# Nanobody substitutions against a glutamine amidotransferase

The target was a glutamine amidotransferase from Gammaproteobacteria, possibly a single domain of the protein. Its site centred on a helix bearing both hydrophobic and polar side chains, with neighbouring helices, loops and a strand around it.

Target sequence: MRHLPSGAPLDGLIIGGGDDIGTEHYESDVRAKVKSDPARDQLEIAWIEHALRQKLPLLGICRGAQLINVVSGGTLHIDIRKMRRRTYNRPGLLPTKQVFLVDGSTLAGICKRKKLRVNSLHHQAIARLGDGLRLVGRDLDDFTQAVESDSGRNIIGVQWHPEYLFYLPAQFALFRWLVGVSR

Starting nanobody: QVQLVETGGGLVQAGGSLRLSCAASGSIPDILEMGWFRQAPGKEREFVATITASGKFKYYADSVKGRFTISRDNGKNMVYLQMHSLKPEDTAIYYCAALVVISVSRGSAKWYWGQGTQVTVSS

A model of the two together, with the target as the first chain:
């Protein structure tokens, strides 16, 4: 996924769910990962490790949130489709799923909401949280939908795709937040 | 920016073992991952193994899985390739490599290479 253009260099990272990384990735390293998911995973993991070590802002989107969790030592549910009881596993770009945000979280403050409607395109989910992360959003089946730093670092991961919901102020606010903390 | 020096190459019989070492100096905090590539005579340089800066995540070419192990000692800025069950087709110049950040904002990085060390596996 392409980062929203700002016209200025940013010292923050977006790790997307699709084929895009947040800051302009037409470089040779991106092209070199043509082969398989393990090679792409390795490169994105290396960038996340760099961001964590250098204390750079991070926004993880969908698969990107899962990778931030894994790099931090957490785990994933491999397939949640048989675990859902109150929500559907049907993928869609429309904001038909509910996510409940934790009061007092950075994410809730950014979105100015206690509840969001989001899209859903996933069947894997964060299971055990990695070190330094806290759960800040859940769906009706109590699957983790959002995480953030538990220590005030500029790290947010969301399981949905806010880039397709840019016309909704709460979703666009995530990207405004990232730009603001990356300056 | 980054200097890489390989040691440990040599001649070994098929079925034998070798351990390659790579010392890194320079812009260490900018290294995303380090690894090993190899080039046999008349062939293109090919991927062997990489390890992330923390040492926690490793990736191997299919041709060496189960036989080679990559590791690192971050206190000494060293990366190792332990090679077991060597075959004549493993004969090549082995290059230590480091993927180093060029620009965070542009998401770009570049591979830097050592001079290489010869590994020869006789049958």
């Amino acid at each position: 996924m392409r980062h929203l253009p700002s016209g200025a260099p940013l010292d923050g990272l977006i790790i997307g769910g699709g084929d895009d990384i947040g800051t302009e990735h037409y470089e040779s390293d991106v092209r070199a990962k043509v082969k398989s998911d393990p090679a792409r995973d390795q490169l994105e993991i290396a960038w996340i490790e760099h961001a964590l070590r250098q204390k750079l802002p991070l926004l993880g989107i969908c698969r990107g949130a899962q990778l931030i969790n894994v790099v931090s030592g957490g785990t994933l549910h491999i397939d949640i489709r048989k675990m859902r009881r109150r929500t559907y596993n049907r993928p869609g770009l429309l904001p038909t799923k509910q996510v409940f945000l934790v009061d007092g979280s950075t994410l809730a403050g950014i979105c100015k909401r206690k509840k969001l409607r989001v899209n859903s395109l996933h069947h894997q989910a964060i299971a055990r949280l990695g070190d330094g992360l806290r759960l800040v959003g859940r769906d009706l089946d109590d699957f983790t939908q959002a995480v953030e730093s538990d220590s005030g670092r500029n790290i947010i991961g969301v399981q949905w795709h806010p880039e397709y919901l840019f016309y909704l102020p709460a979703q666009f606010a995530l990207f405004r937040w990232l730009v603001g903390v990356s300056r | 920016q980054v200097q890489l020096v390989e040691t440990g190459g040599g001649l070994v019989q098929a079925g034998g073992s070798l351990r390659l070492s790579c010392a890194a100096s320079g812009s260490i905090p900018d290294i995303l991952e380090m690894g090993w590539f190899r080039q046999a005579p008349g062939k293109e340089r090919e991927f062997v193994a990489t390890i992330t800066a923390s040492g926690k995540f490793k990736y191997y070419a299919d041709s060496v899985k189960g036989r080679f192990t990559i590791s690192r000692d971050n206190g000494k800025n060293m990366v190792y390739l332990q090679m077991h069950s060597l075959k004549p087709e493993d004969t090549a110049i082995y290059y230590c490599a480091a993927l180093v950040v060029i620009s965070v904002s542009r998401g770009s990085a570049k591979w830097y290479w050592g001079q290489g060390t010869q590994v020869t596996v006789s049958s």

All structures and binding outcomes here were computed, and none came from an assay. Numbering runs sequentially along each chain and follows no antibody scheme.

In the starting model, the binder's CDR1 loop lay against target Ala46, Trp47, His50 and Arg53. CDR2 hydrogen-bonded to target Glu49, and CDR3 reached target Trp47, His50, Asp11 and Leu56. Each trial was built on, and compared with, the best design so far, called the template.

## 1. p.Leu32Ile

This CDR1 substitution left predicted affinity about the same, and the template stood. Isoleucine rested against target Ala46, Trp47 and His50 as leucine had, suggesting that either hydrophobic shape fitted. Elsewhere, binder Glu33 lost its hydrogen bond to target Gln42, while binder Phe57 and Tyr59 gained contact with target His25.

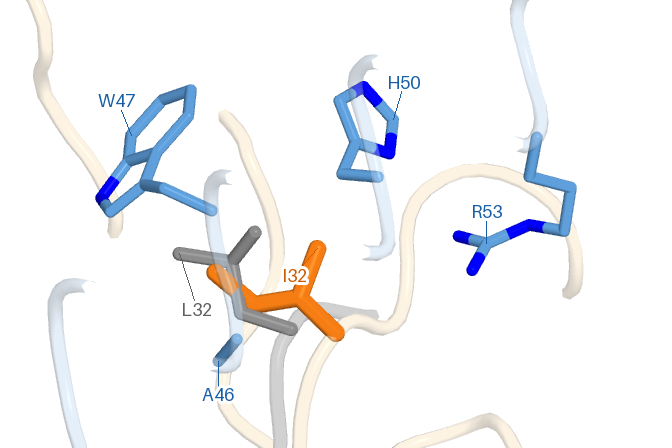
Binder p.Leu32Ile, with the old side chain gray, the new one orange, and target Ala46, Trp47, His50 and Arg53 blue. These views use one predicted model apiece and draw its polar contacts as dashes; the description keeps to bonds found in a majority of the models.

## 2. p.Lys56Arg

Arginine at this CDR2 position was predicted to stabilize the complex and entered the template. Lysine had only grazed the target, whereas arginine hydrogen-bonded to the backbone of target Val71, plausibly helped by its longer reach and extra donors. The pose also shifted: binder Phe57 left target Val70 and Val71 for Glu49, and binder Tyr59 met target His25. The new bond may therefore be only part of the explanation.

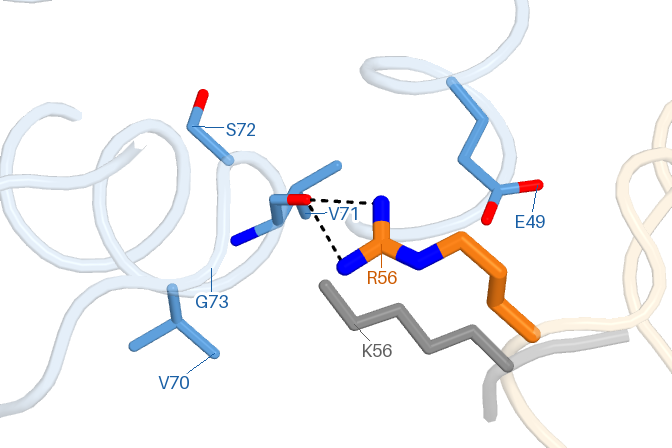
Binder p.Lys56Arg beside target Glu49 and Val70 through Gly73.

## 3. p.Val104Tyr and p.Ser105Thr

Together, these CDR3 substitutions sharply decreased predicted affinity and were discarded. Binder Val104 had nestled against target Asp11, Leu13 and Leu56, while binder Ser105 touched target Leu10 and made a backbone hydrogen bond with target His3. The variant could not be placed reliably on the target. Tyrosine may have been too bulky, but neither substitution was tested alone.

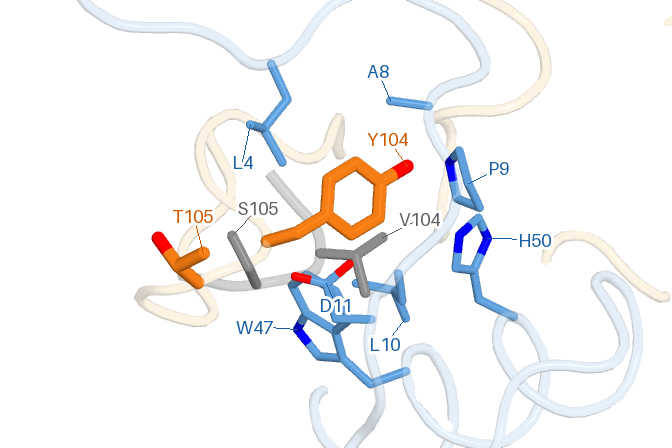
Binder p.Val104Tyr and p.Ser105Thr, with target residues including Leu10, Asp11, Trp47 and His50.

## 4. p.Glu33Ile

Predicted affinity increased with this CDR1 substitution, which was carried forward. Glutamate had engaged only target Gln42, through packing and a hydrogen bond; isoleucine lay across Gln42, Leu43 and Ala46. A hydrophobic side chain probably suited this largely nonpolar patch better than a charge did. Target Gln42 also gained packing from binder Thr52 and a backbone hydrogen bond with binder Phe57, while binder Tyr59 moved from target His25 and Gln42 to Pro38.

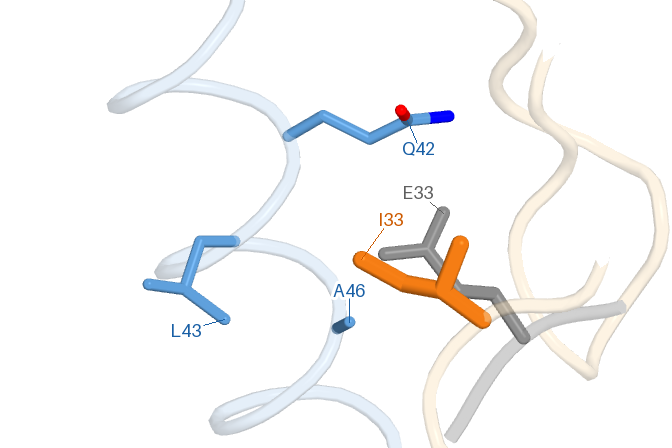
Binder p.Glu33Ile with target Gln42, Leu43 and Ala46.

## 5. p.Phe57Lys

Lysine at this CDR2 position was predicted to destabilize the complex greatly, so phenylalanine stayed. The ring had covered target His25, Ile45 and Glu49. Lysine retained only the backbone hydrogen bond with target Gln42, and binder Thr52 lost its bond to target Glu49. A flexible, charged chain apparently could not replace the broad aromatic surface, which may also have steadied the loop.

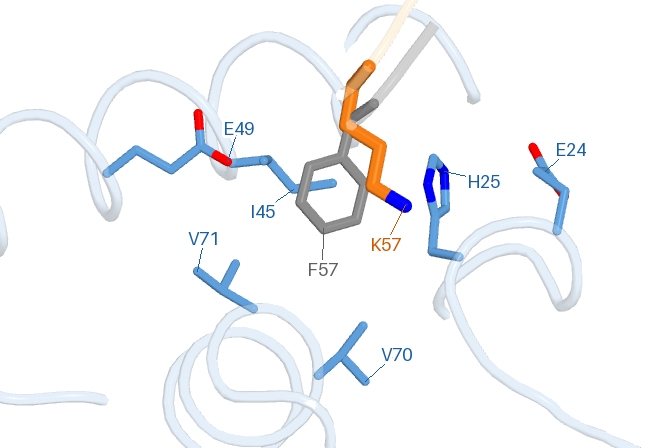
Binder p.Phe57Lys among target residues including His25, Ile45 and Glu49.

## 6. p.Pro29Asp

This CDR1 substitution made no appreciable difference to predicted affinity and was not kept. The position's backbone hydrogen bond switched from target Arg53 to Gln54, seemingly an even exchange, and the added carboxylate formed no salt bridge.

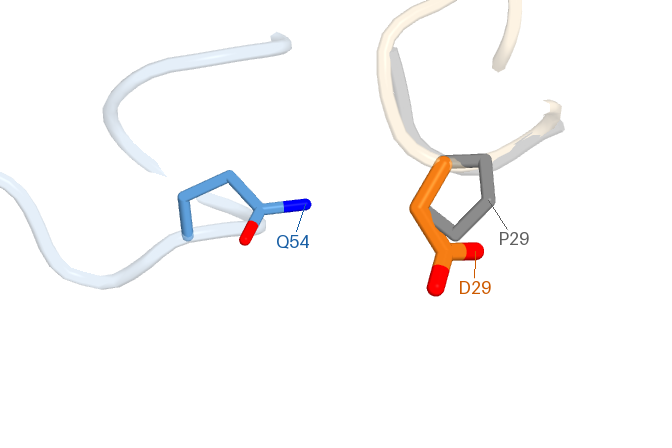
Binder p.Pro29Asp near target Gln54.

## 7. p.Ser108Asn

Predicted affinity held steady with asparagine at this CDR3 position, leaving the template unchanged. Both small polar side chains merely brushed target Trp47, consistent with a position on the rim of the interface.

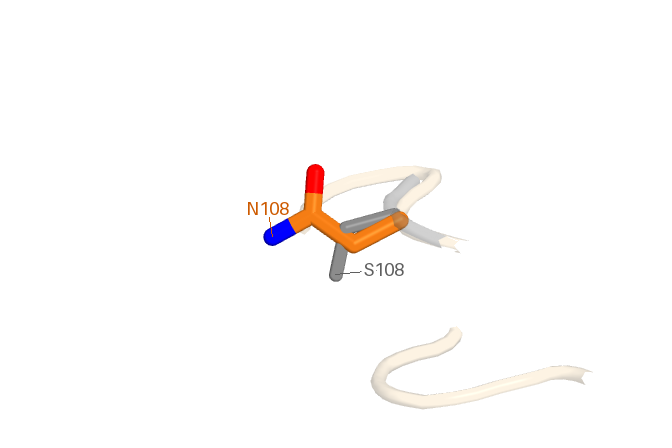
Binder p.Ser108Asn, with no target residue near enough to draw.

## 8. p.Val101Ala

Shortening this CDR3 side chain was predicted to be roughly neutral, and valine remained. Alanine kept contact with target Trp47 but lost His50, and binder Val104 came away from target Asp11. Those two contacts seemed to contribute little.

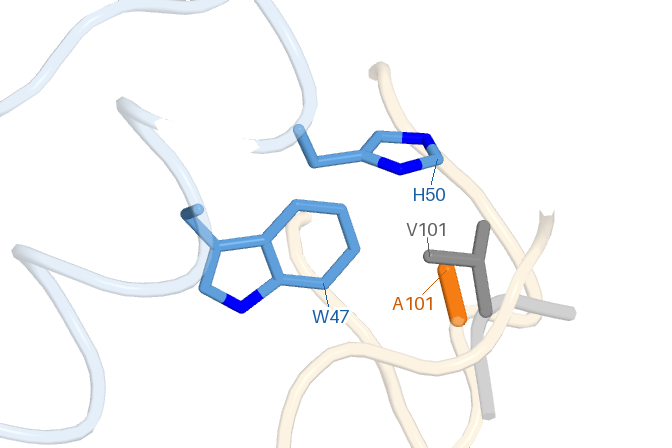
Binder p.Val101Ala facing target Trp47 and His50.

## 9. p.Ser108Arg

Arginine at this CDR3 position left predicted affinity essentially unchanged and was not adopted. Although arginine can stack against aromatic rings, here it made only glancing contact with target Trp47, as serine had.

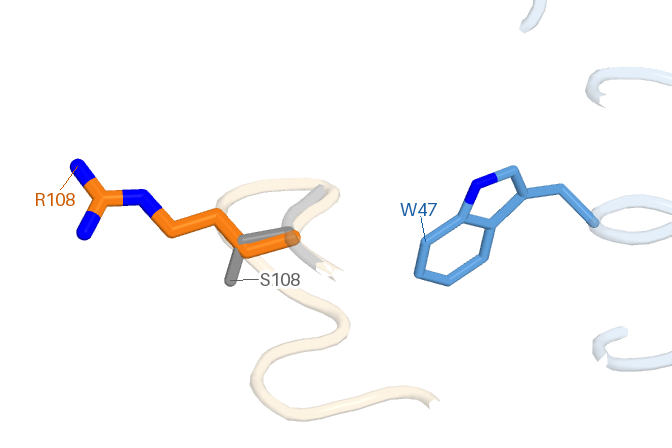
Binder p.Ser108Arg near target Trp47.

## 10. p.Lys58Pro and p.Gly107Met

This pair, in CDR2 and CDR3 respectively, was predicted to stabilize the complex, and both joined the template. Binder Gly107 had scarcely reached target Trp47, whereas methionine settled against Leu13, Ile15 and Trp47, a hydrophobic patch suited to its flexible, nonpolar chain. Binder position 58 stayed at the fringe of target Gln42. The methionine packing offered the more visible explanation, but proline might have stiffened the backbone, and their contributions were not separated.

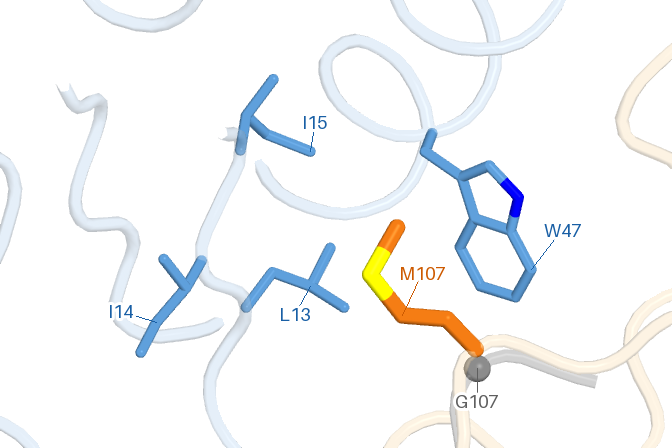
Binder p.Gly107Met with target Leu13, Ile14, Ile15 and Trp47.

## 11. p.Pro29Arg

Predicted affinity hardly moved with this CDR1 substitution, and proline was retained. In the current template, binder Pro29 had no consistent target contact, and arginine only skimmed target His50, Arg53 and Gln54. Binder Ile31 lost its backbone hydrogen bond to target Arg53 without evident cost.

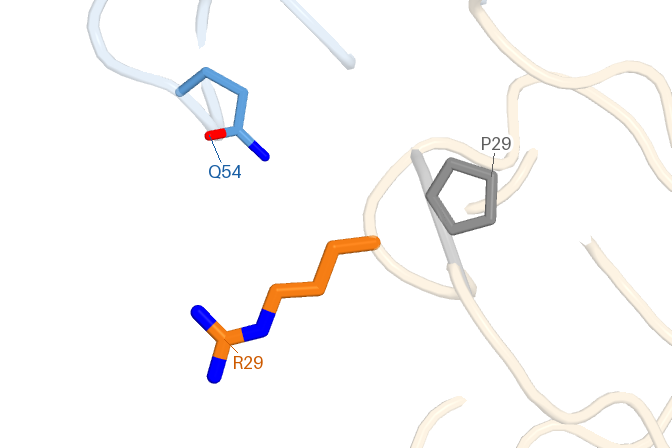
Binder p.Pro29Arg near target Gln54, with the old binder superimposed on the new pose.

## 12. p.Leu32Asp

Aspartate at this CDR1 position decreased predicted affinity and was rejected. It stayed against target His50, hydrogen-bonded to it and formed a salt bridge with target Arg53, but gave up leucine's contacts with target Ala46 and Trp47. Binder Ile33 also lost target Gln42 and Leu43, and binder Ile31 lost its backbone bond. The new polar interactions, even with added CDR2 contacts, apparently did not repay the lost hydrophobic packing.

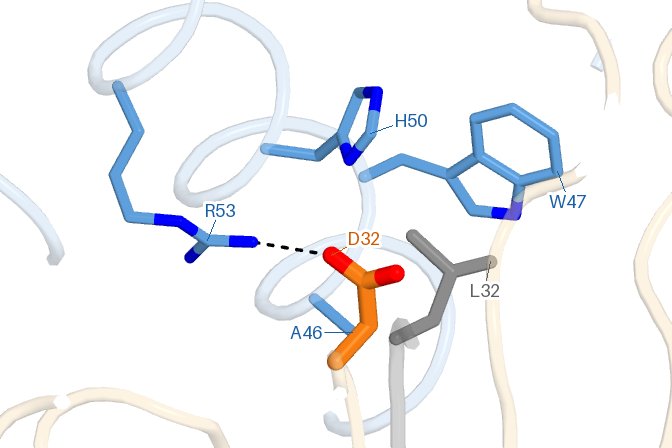
Binder p.Leu32Asp with target Ala46, Trp47, His50 and Arg53.

## 13. p.Thr52Tyr and p.Ser54Val

These CDR2 substitutions were predicted to destabilize the complex severely, and neither was kept. Both original residues had hydrogen-bonded to target Glu49, with threonine also touching target Gln42 and Ala46. No dependable binding arrangement emerged for the variant. Crowding by tyrosine and loss of the serine hydroxyl were both plausible causes.

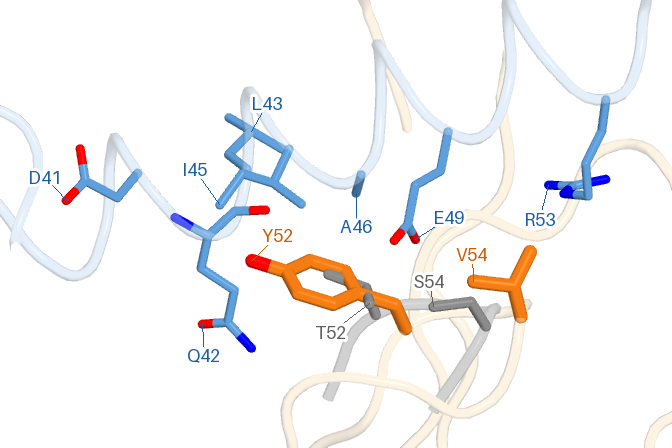
Binder p.Thr52Tyr and p.Ser54Val, with target residues including Gln42, Ile45, Ala46 and Glu49.

## 14. p.Asp30Gln and p.Thr52Lys

Predicted affinity decreased steeply with this CDR1 and CDR2 pair, so the template stood. Binder position 30 remained marginal to target His50. Binder Lys52 stretched along target Gln42, Ile45, Ala46 and Glu49, hydrogen-bonding to Gln42 instead of Glu49. Binder Arg56 gained a salt bridge to target Glu49, but binder Ile33 lost packing and binder Thr50 lost its backbone bond to target Gln42. The long lysine may have displaced its neighbours, although its effect was not isolated.

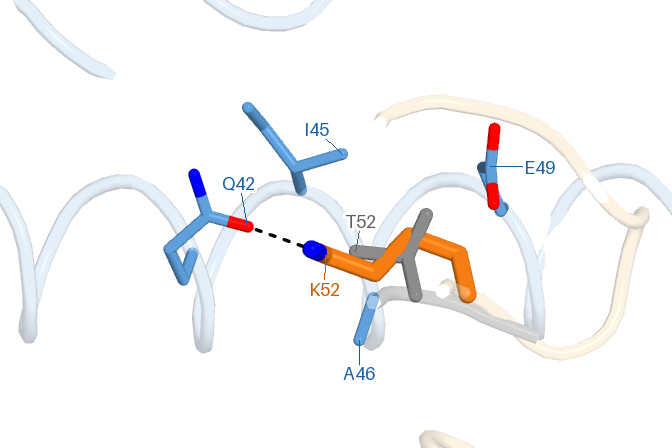
Binder p.Thr52Lys beside target Gln42, Ile45, Ala46 and Glu49.

## 15. p.Ile51Leu

This CDR2 substitution had no clear effect on predicted affinity and was set aside. Both isomers made minimal contact with target Gln42, so moving the side-chain branch changed little at the interface.

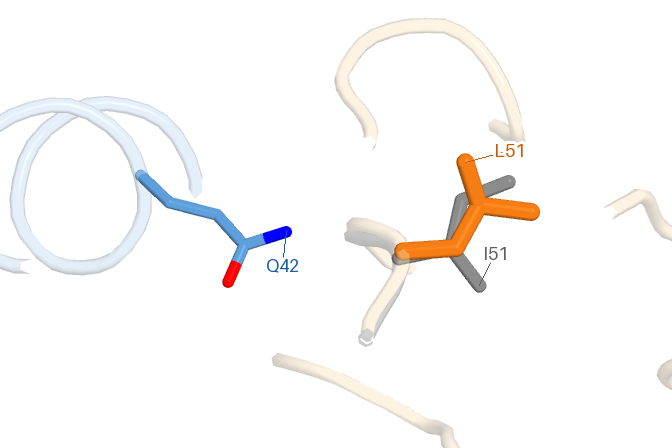
Binder p.Ile51Leu near target Gln42.

## 16. p.Ile51Gln

With glutamine at the same position, the complex was predicted to be about as stable, and isoleucine stayed. Contact with target Gln42 remained faint, and binder Thr52 stopped resting against that residue. The modelled interface seemed indifferent to polarity at binder position 51.

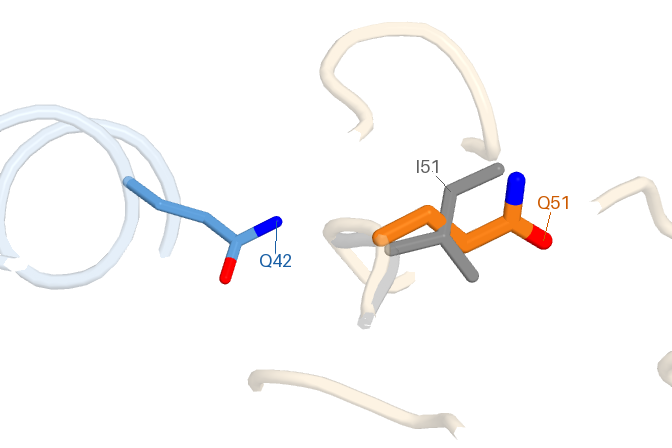
Binder p.Ile51Gln near target Gln42.

## 17. p.Thr52Asn and p.Ser105Tyr

This CDR2 and CDR3 pair was predicted to destabilize the complex and was dropped. Asparagine preserved the hydrogen bond to target Glu49 and contact with Ala46, while trading packing against target Gln42 for a hydrogen bond. Binder Ser105 by now had no stable partner, whereas tyrosine reached target Leu10. These contacts did not explain the decline, and either substitution could have caused it.

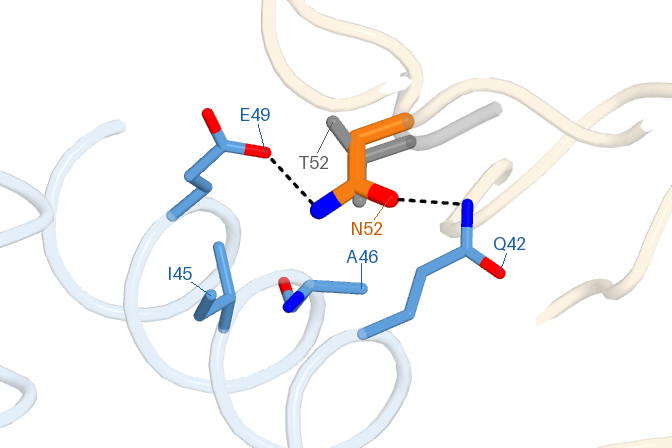
Binder p.Thr52Asn with target Gln42, Ile45, Ala46 and Glu49.

## 18. p.Phe57Met and p.Val101Tyr

A large decrease in predicted affinity followed these CDR2 and CDR3 substitutions, and neither was retained. Methionine kept target His25 and the backbone bond to Gln42, but left target Ile45 and Glu49 for Pro38, Asp41 and Gln42. Tyrosine touched target Trp47 and His50, as valine had. Binder Thr52 lost its bond to target Glu49, and binder Ile31 and Val104 also lost contacts. The resemblance to trial 5 pointed to the missing phenylalanine ring, though tyrosine may have contributed.

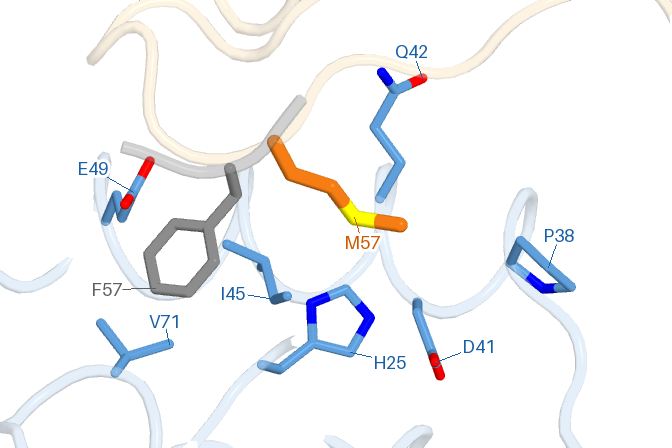
Binder p.Phe57Met among target residues including His25, Pro38, Gln42, Ile45 and Glu49.

## The resulting design

The best design carried p.Glu33Ile, p.Lys56Arg, p.Lys58Pro and p.Gly107Met. Its predicted affinity was far above that of the starting nanobody, and its interface was modelled with confidence.

Final sequence: QVQLVETGGGLVQAGGSLRLSCAASGSIPDILIMGWFRQAPGKEREFVATITASGRFPYYADSVKGRFTISRDNGKNMVYLQMHSLKPEDTAIYYCAALVVISVSRMSAKWYWGQGTQVTVSS

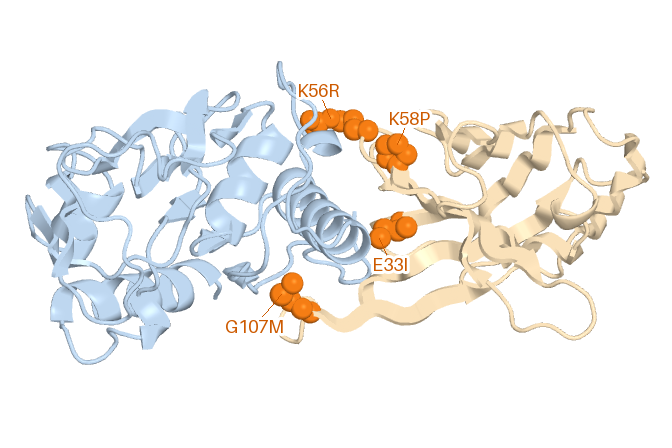
The whole final complex, with the target pale blue, the binder pale orange and side chains that differ from the start as orange spheres.

## What the predictions favored for this target

The predictions favored hydrophobic cover along the target helix: leucine or isoleucine at binder position 32 against target Ala46, Trp47 and His50, and isoleucine at binder position 33 against target Gln42, Leu43 and Ala46. Binder Val104 and Met107 extended that cover to the strand around target Leu13, although Met107 was only assessed together with Pro58.

In CDR2, the preferred arrangement had binder Arg56 bonding to the backbone of target Val71, and the aromatic binder Phe57 over target His25, Ile45 and Glu49. Small hydroxyl side chains at binder positions 52 and 54 supplied hydrogen bonds to target Glu49.

The clearest things to avoid were charged replacements for binder Leu32 or Phe57. Larger residues at binder positions 52 and 104 also looked unfavorable, though that evidence came only from paired substitutions. The single substitutions tried at binder positions 29, 51, 101 and 108 made little difference. Extra polar contacts did not raise predicted affinity when they came at the expense of the hydrophobic packing on the helix.